The starting design is a 66-residue minibinder with three helices, set against Hypp9652 from the lancelet Branchiostoma lanceolatum. Binding effects here are model predictions, as are the structures, and none is an experimental finding.

Target sequence: MEHFVGTWKLFRFDFEKMKKFYVSLGLPAAVFDAPKERWNILKLEVTGDGTIWKHCNFPKGDETVTFDLEHGTFTRMGSTGQQASPQGSFKMKDGVVFTEESVGGDRKLTGTKKMDGDDMILGKTFGDISAEAVFQKCE

Starting binder: MTPKEIYQDLRVAVFRKVFAGEGVTFEVIKKMSEAIEKIKSMLKSGGASDEEINEELEKLRDIISQ

Predicted complex (target, then binder):
Amino acid sequence: MEHFVGTWKLFRFDFEKMKKFYVSLGLPAAVFDAPKERWNILKLEVTGDGTIWKHCNFPKGDETVTFDLEHGTFTRMGSTGQQASPQGSFKMKDGVVFTEESVGGDRKLTGTKKMDGDDMILGKTFGDISAEAVFQKCE
Amino acid sequence: MTPKEIYQDLRVAVFRKVFAGEGVTFEVIKKMSEAIEKIKSMLKSGGASDEEINEELEKLRDIISQ
Repeated sequence: MEHFVGTWKLFRFDFEKMKKFYVSLGLPAAVFDAPKERWNILKLEVTGDGTIWKHCNFPKGDETVTFDLEHGTFTRMGSTGQQASPQGSFKMKDGVVFTEESVGGDRKLTGTKKMDGDDMILGKTFGDISAEAVFQKCE
Repeated sequence: MTPKEIYQDLRVAVFRKVFAGEGVTFEVIKKMSEAIEKIKSMLKSGGASDEEINEELEKLRDIISQ
């Protein structure tokens, strides 16, 4: 996971695919009516040789996701450092991280983290709907 | 910041929570969706005061932080 170490900013995504993904989860399309300049402040800080993912600039502080390489699990810590959600699982294959978590009921939210040259690609899938976002390393 | 500007920022935070994060549940997603629609309705109607809208924005802020 060392390839993911760094500070990352959201660079681009396909709005229509991302909107469809959010609507499939039950979120309103109105999420995407925010002006473009509001989308460029998303930062991810990856430390701990790729095992510590800090999601910056949340309204009440940062959230941290920690990956346990020994057990193939991850845990989210809320902005106060308290565990805020159930554990998920992950696997690694050919430098790609594959995540899986239950969002309720029988359905699963799955994800990918991969490198494309110098860029990091994060993907999410729910059922047969997928979306991806491209992150660039910060200066 | 106006309530409308705060609402814009919080919708981006919802995106960040769901897509760039992990560990979100349908319960949290439903709460975020309901809060977004309520605030949208209040802004559209023009009948709610800034204080009333800010109260709902704080509720959404709390939900996002779960």

The binder's first helix makes most of the contacts, setting Phe15 and Phe19 among largely nonpolar target side chains. The following loop reaches the target's strands, the second helix lies along target residues 25 to 28, and the third meets target Pro59 and Lys60. Each trial makes substitutions in the binder and is compared with the reference, the best design so far.

Problem 1. Binder Ile64, in the third helix, rests against target Pro59. What does I64N do?

Solution. The variant scores far below the reference, and no reliable bound pose emerges. A polar amide probably suits this spot poorly, whether isoleucine's main job is touching the target or supporting the binder's own fold.

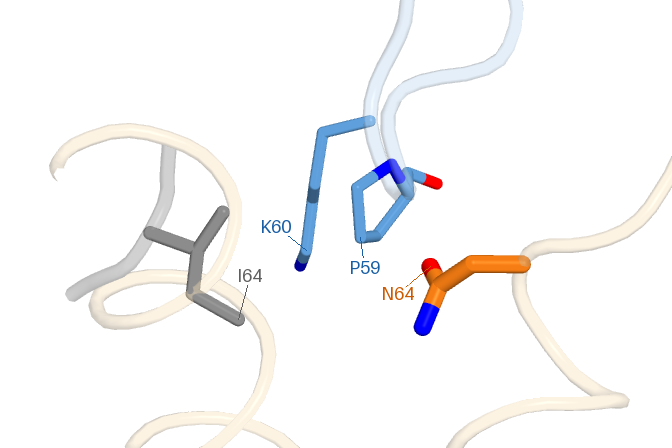
I64N overlaid on the earlier pose near target Pro59 and Lys60, with the old side chain gray, the new one orange and target residues blue. Each close-up shows one of several predicted models, with close polar atoms joined by dashes; the text counts only contacts that most of the models share.

Problem 2. Binder Leu10 touches target Pro59, Phe15 nestles among target Met18, Tyr22, Phe32 and Trp39, and Arg16 hydrogen-bonds to the target backbone at Cys56 and Asn57. How do L10R, F15Y and R16V fare together?

Solution. They rank worse, and the binder's placement is uncertain. A new charge at position 10 or a hydroxyl in the greasy pocket could be responsible, but the effects cannot be separated.

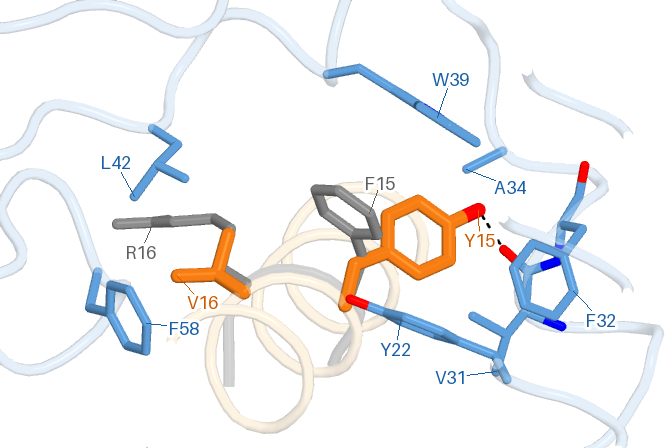
F15Y and R16V with target Tyr22, Phe32, Trp39, Leu42 and Phe58.

Problem 3. Binder Lys40, in the second helix, only grazes target Ala30. What follows from K40Y?

Solution. The ranking is essentially unchanged, so the reference stays. Tyrosine finds no lasting partner, suggesting that this position is peripheral.

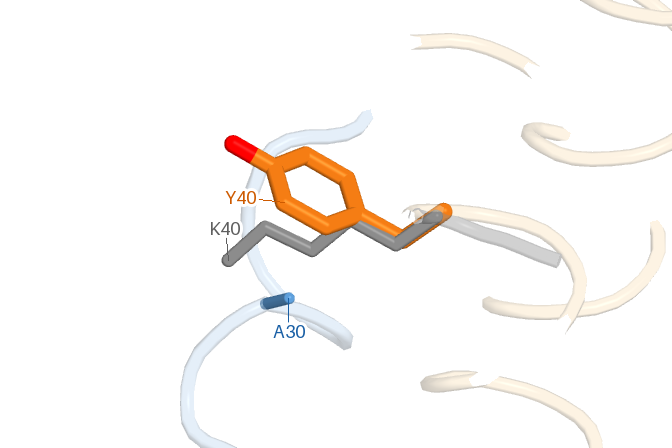
K40Y beside target Ala30.

Problem 4. Binder Arg61, in the third helix, lies against target Pro59 and Lys60. How does R61L compare?

Solution. It scores about level and is not kept. Leucine touches the same residues, so the charge seems dispensable. Binder Ile64 also slips off target Pro59, hinting that this contact alone does not explain the first trial.

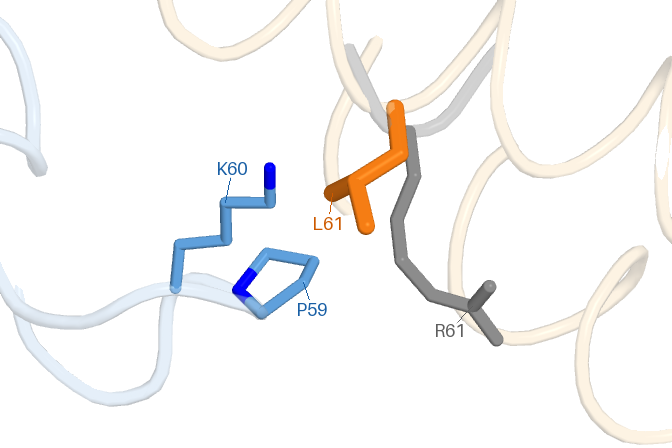
R61L with target Pro59 and Lys60.

Problem 5. Binder Lys17 leans on target Phe58 and forms a salt bridge with target Glu63, close to target Arg76. What happens with K17D?

Solution. This ranks far worse, with no dependable pose. Aspartate probably brings a repelling charge toward Glu63 while offering Phe58 less side chain to lean on.

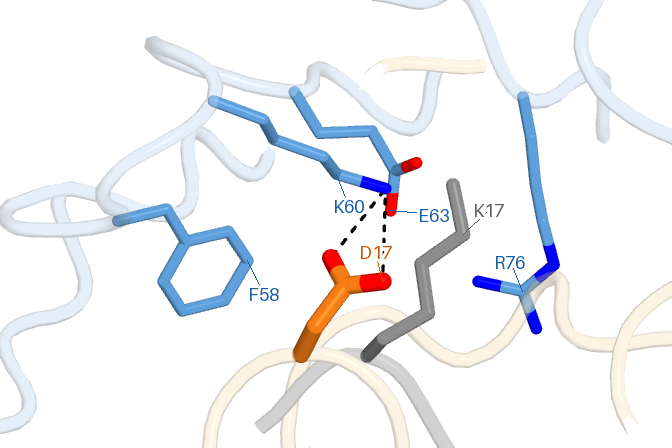
K17D among target Phe58, Lys60, Glu63 and Arg76.

Problem 6. Binder Val12 contacts target Arg38 and Trp39, Phe15 fills its aromatic pocket, and Lys17 pairs with target Glu63. What is the effect of V12S, F15L and K17M?

Solution. The combination falls far below the reference and cannot be placed with confidence. It gives up nonpolar bulk, an aromatic ring and a positive charge at once, and any of these losses might matter.

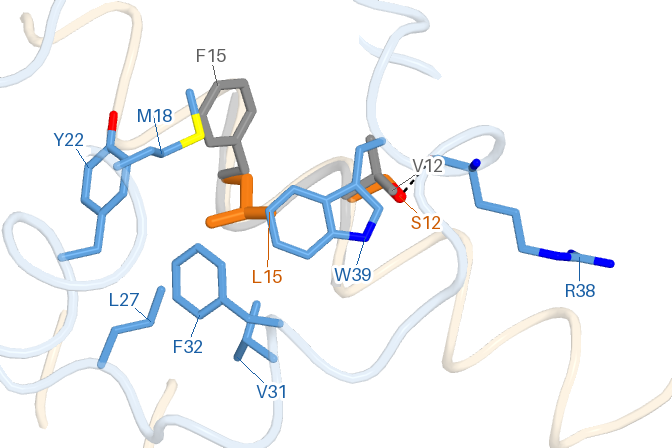
F15L and V12S with target Met18, Tyr22, Phe32, Arg38 and Trp39.

Problem 7. Binder Met32 touches target Leu27, Ile64 touches target Pro59, and the backbone of the terminal Gln66 hydrogen-bonds to target Arg76. Where do M32I, I64Y and Q66F rank?

Solution. They rank far worse, leaving the pose unresolved. Given the first trial, replacing Ile64 is a plausible cause, though it is not isolated here.

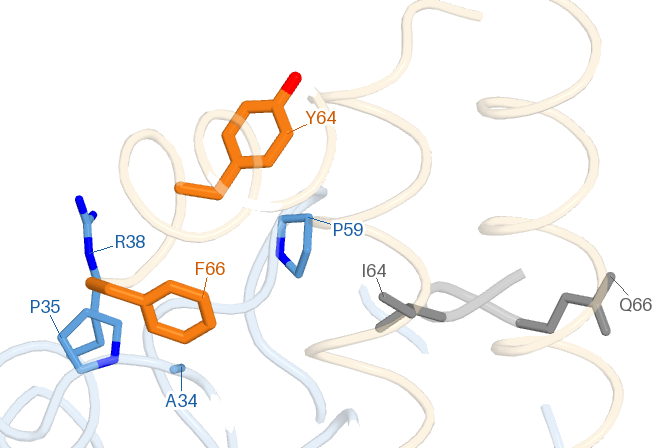
Q66F and I64Y overlaid on the earlier pose, with target Ala34, Pro35, Arg38 and Pro59.

Problem 8. Binder Ile36 sits against target Pro28, and Ile64 against target Pro59. What comes of I36W with I64P?

Solution. The pair scores far below the reference, without a convincing pose. Tryptophan may crowd its site, and proline, lacking a backbone amide hydrogen, may distort the end of the third helix.

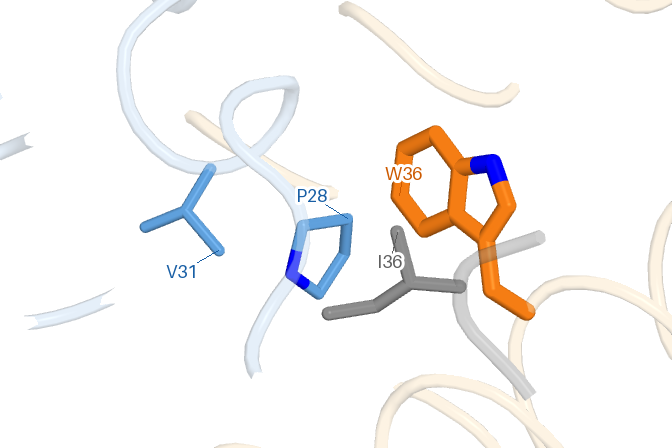
I36W overlaid on the earlier pose beside target Pro28 and Val31.

Problem 9. Binder Phe15 is surrounded by nonpolar target residues, and the backbone of loop residue Gly21 hydrogen-bonds to target Lys124. How does the design respond to F15D and G21E?

Solution. It ranks far worse, and no trustworthy complex is predicted. Burying a carboxylate among aromatic rings is usually costly, and the loop may also need glycine's flexibility.

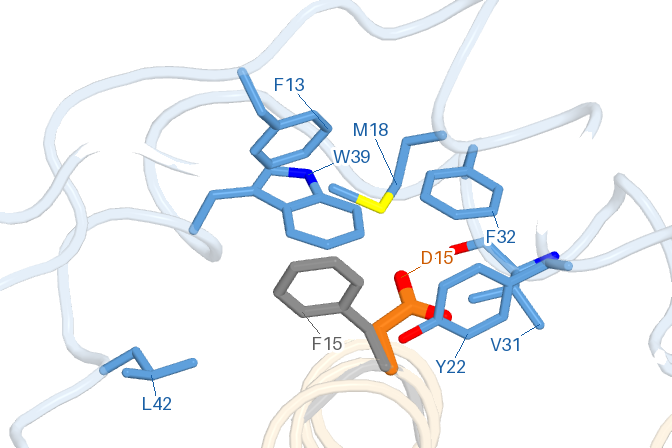
F15D amid target Phe13, Met18, Tyr22, Phe32, Trp39 and Leu42.

Problem 10. Binder Arg11, in the first helix, touches target Val31 and hydrogen-bonds to the backbone of target Ala30. What does R11L change?

Solution. It scores far above the reference and takes its place. Leucine gives up the hydrogen bond and settles against target Ala30, Val31 and Ala34. These small nonpolar residues probably suit a compact hydrophobic partner better than a long charged one.

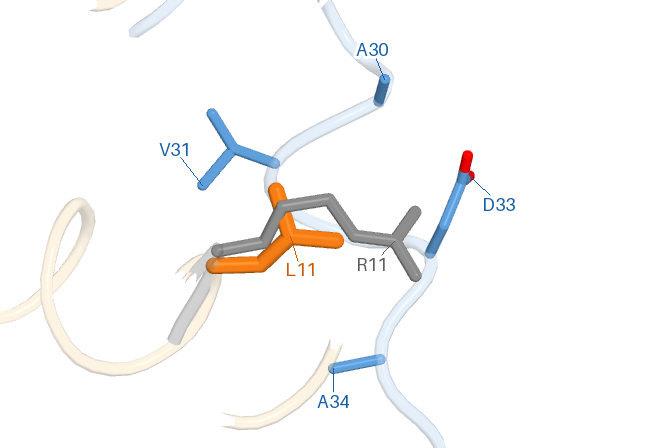
R11L with target Ala30, Val31, Asp33 and Ala34.

Problem 11. Binder Asp9 forms a salt bridge with target Arg38, Arg61 contacts target Pro59 and Lys60, and Ile64 now touches target Phe58 as well as Pro59. What do D9T, R61H and I64Y do?

Solution. The result ranks far worse. Thr9 hardly reaches Arg38, His61 keeps only Lys60, and Tyr64 trades Pro59 for target Glu63. Binder Ala13 also leaves Pro59, so the grip on this target loop appears disturbed, though no single substitution can be blamed.

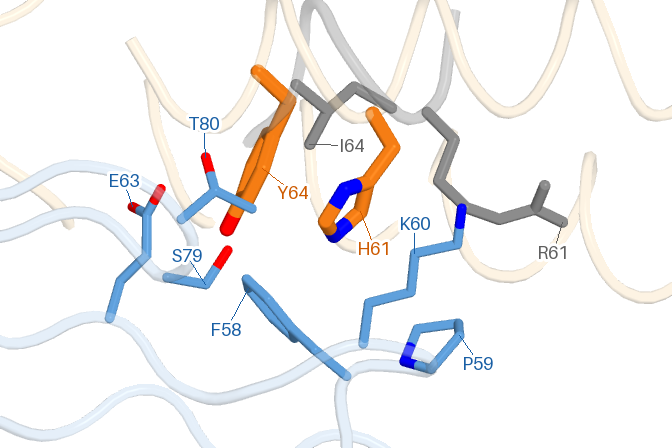
I64Y and R61H with target Phe58, Pro59, Lys60 and Glu63.

Problem 12. Binder Lys17 and Asp62 form salt bridges with target Glu63 and Lys60, respectively, while Ile64 meets target Phe58 and Pro59. How do K17L, D62E and I64L compare?

Solution. Together they score below the reference. Leu17 still touches Phe58, but both salt bridges are gone and Leu64 merely brushes the target. Even conservative substitutions may fit this region less snugly.

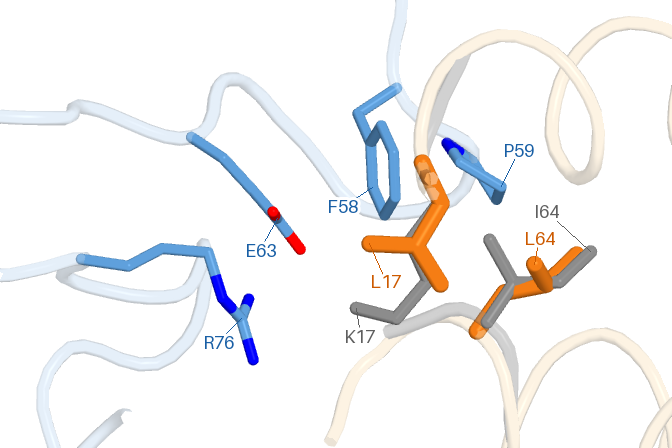
K17L and I64L with target Phe58, Pro59, Glu63 and Arg76.

Problem 13. Binder Lys17 pairs with target Glu63, and Arg61 contacts target Pro59 and Lys60. In the binder's loop, Glu22 touches target Val65 and Phe74 and pairs with target Lys113 and Lys124, near target Glu101. What results from K17R, E22P and R61A?

Solution. This set ranks better and becomes the reference. Arg17 loses the Glu63 bridge but lies against Phe58 and Arg76, Pro22 nestles against Val65, Phe74 and Arg76, and Ala61 retains Pro59. Proline may stiffen the loop and remove repulsion from Glu101, offsetting the lost salt bridges, but the credit belongs to the set.

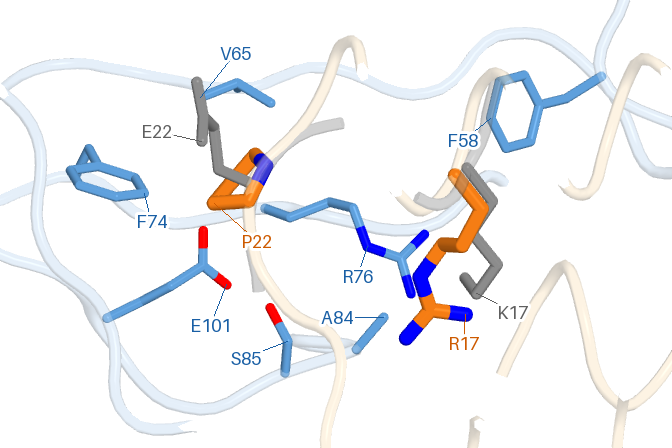
E22P and K17R with target Phe58, Val65, Phe74, Arg76 and Glu101.

Problem 14. Binder Arg16 touches target Leu42 and Phe58 and bonds to the nearby backbone, Pro22 rests on target Val65, Phe74 and Arg76, and Ser65 on target Lys60. How do R16Q, P22E and S65N fare?

Solution. They score about the same and are not adopted. Gln16 hydrogen-bonds to target His55 and the Lys43 backbone, Glu22 recovers its salt bridges, and Asn65 adds hydrogen bonds around target Lys60 and Glu63. New polar contacts may only repay the cost of shedding water, and proline is evidently not essential in this combination.

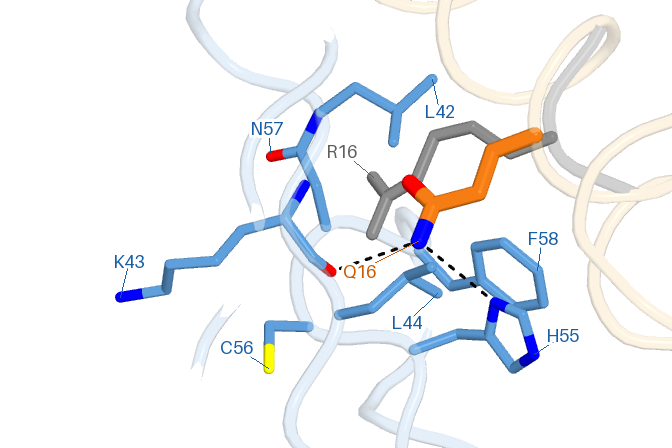
R16Q with target Leu42, Lys43, His55, Cys56, Asn57 and Phe58.

Problem 15. Binder Glu5 and Asp9 both form salt bridges with target Arg38, and Arg16 bonds to the target backbone at Cys56 and Asn57. What happens with E5D, D9S and R16A?

Solution. The ranking barely moves, and the reference stands. Asp5 keeps a salt bridge, Ser9 hydrogen-bonds to Arg38, and Ala16 still touches target Leu42 and Phe58. Arginine's hydrogen bonds at position 16 therefore look dispensable.

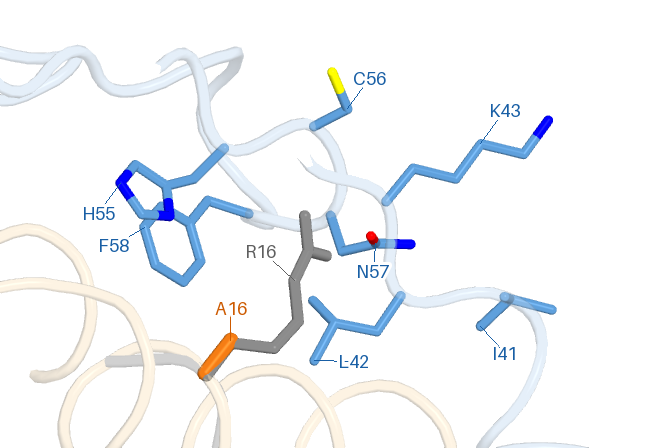
R16A with target Leu42, Cys56, Asn57 and Phe58.

Problem 16. Binder Asp9 pairs with target Arg38, and Ser33, in the second helix, hydrogen-bonds to the backbone of target Gly26. Where do D9N and S33P place the design?

Solution. They put it below the reference. Asn9 keeps a hydrogen bond to Arg38, while Pro33 exchanges the Gly26 bond for contact with target Pro28. Since a neutral residue at position 9 was just tolerated, proline within a helix is the likelier, though unproven, cause.

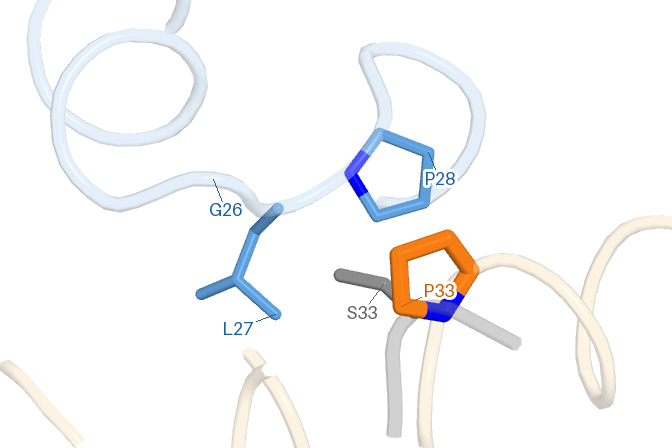
S33P beside target Gly26, Leu27 and Pro28.

Problem 17. Binder Ala20, ending the first helix, hydrogen-bonds through its backbone to target His55, and Glu37 just skims target Pro28. What do A20V and E37L bring?

Solution. The pair scores above the reference and is carried forward. Val20 contacts target Leu44 and His55, its backbone bonding to target Lys124, and Leu37 rests on Pro28. Both add nonpolar contact, a likely source of the gain, although their shares are unknown.

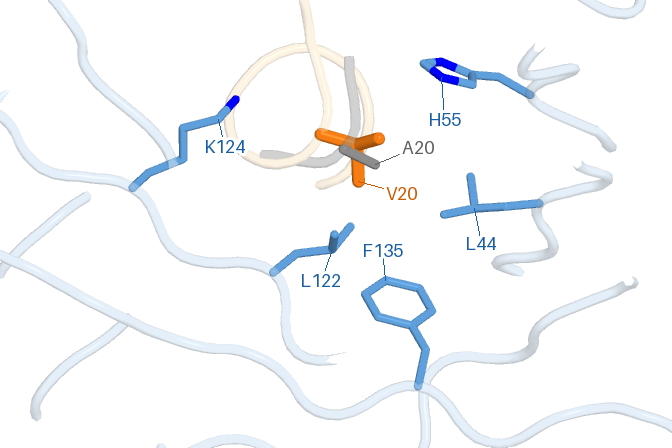
A20V with target Leu44, His55, Leu122, Lys124 and Phe135.

The best design overall carries R11L, K17R, A20V, E22P, E37L and R61A. It ranks far better than the start, and its interface is predicted with confidence.

Final binder: MTPKEIYQDLLVAVFRRVFVGPGVTFEVIKKMSEAILKIKSMLKSGGASDEEINEELEKLADIISQ

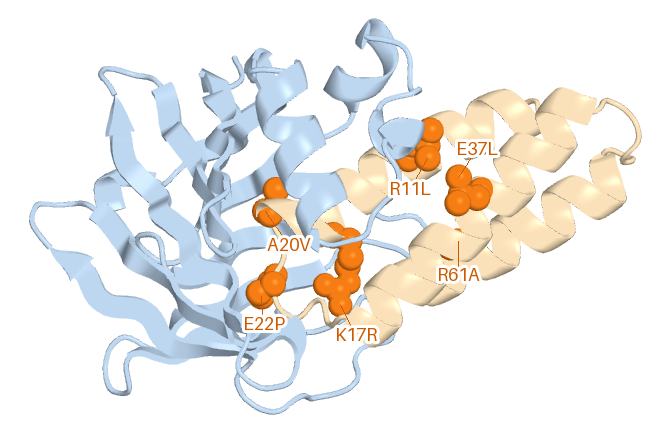
The whole final complex, with the target pale blue, the binder pale orange and side chains that differ from the start as orange spheres.

The predictions favor a largely hydrophobic first helix. Binder Phe15 sits among target Met18, Tyr22, Phe32 and Trp39, and every variant replacing it ranks worse, always alongside other substitutions. Binder Phe19, between target Tyr22 and the strands, and Phe26, against target Val103 and Phe126, are prominent but untested. The clearest gain is leucine at binder position 11, facing target Val31 and Ala34. Valine at 20 and leucine at 37 are favored as a pair.

Around target Phe58 and Pro59, the predictions favor a long, positive side chain at binder position 17 and isoleucine at 64. Binder positions 16, 40 and 61 appear more forgiving, and 22 accommodates proline or glutamate. They argue against aspartate at 17 and asparagine at 64 and, less directly, against polar groups in the Phe15 pocket and proline in the second or third helix. Extra hydrogen bonds alone do not reliably improve predicted binding.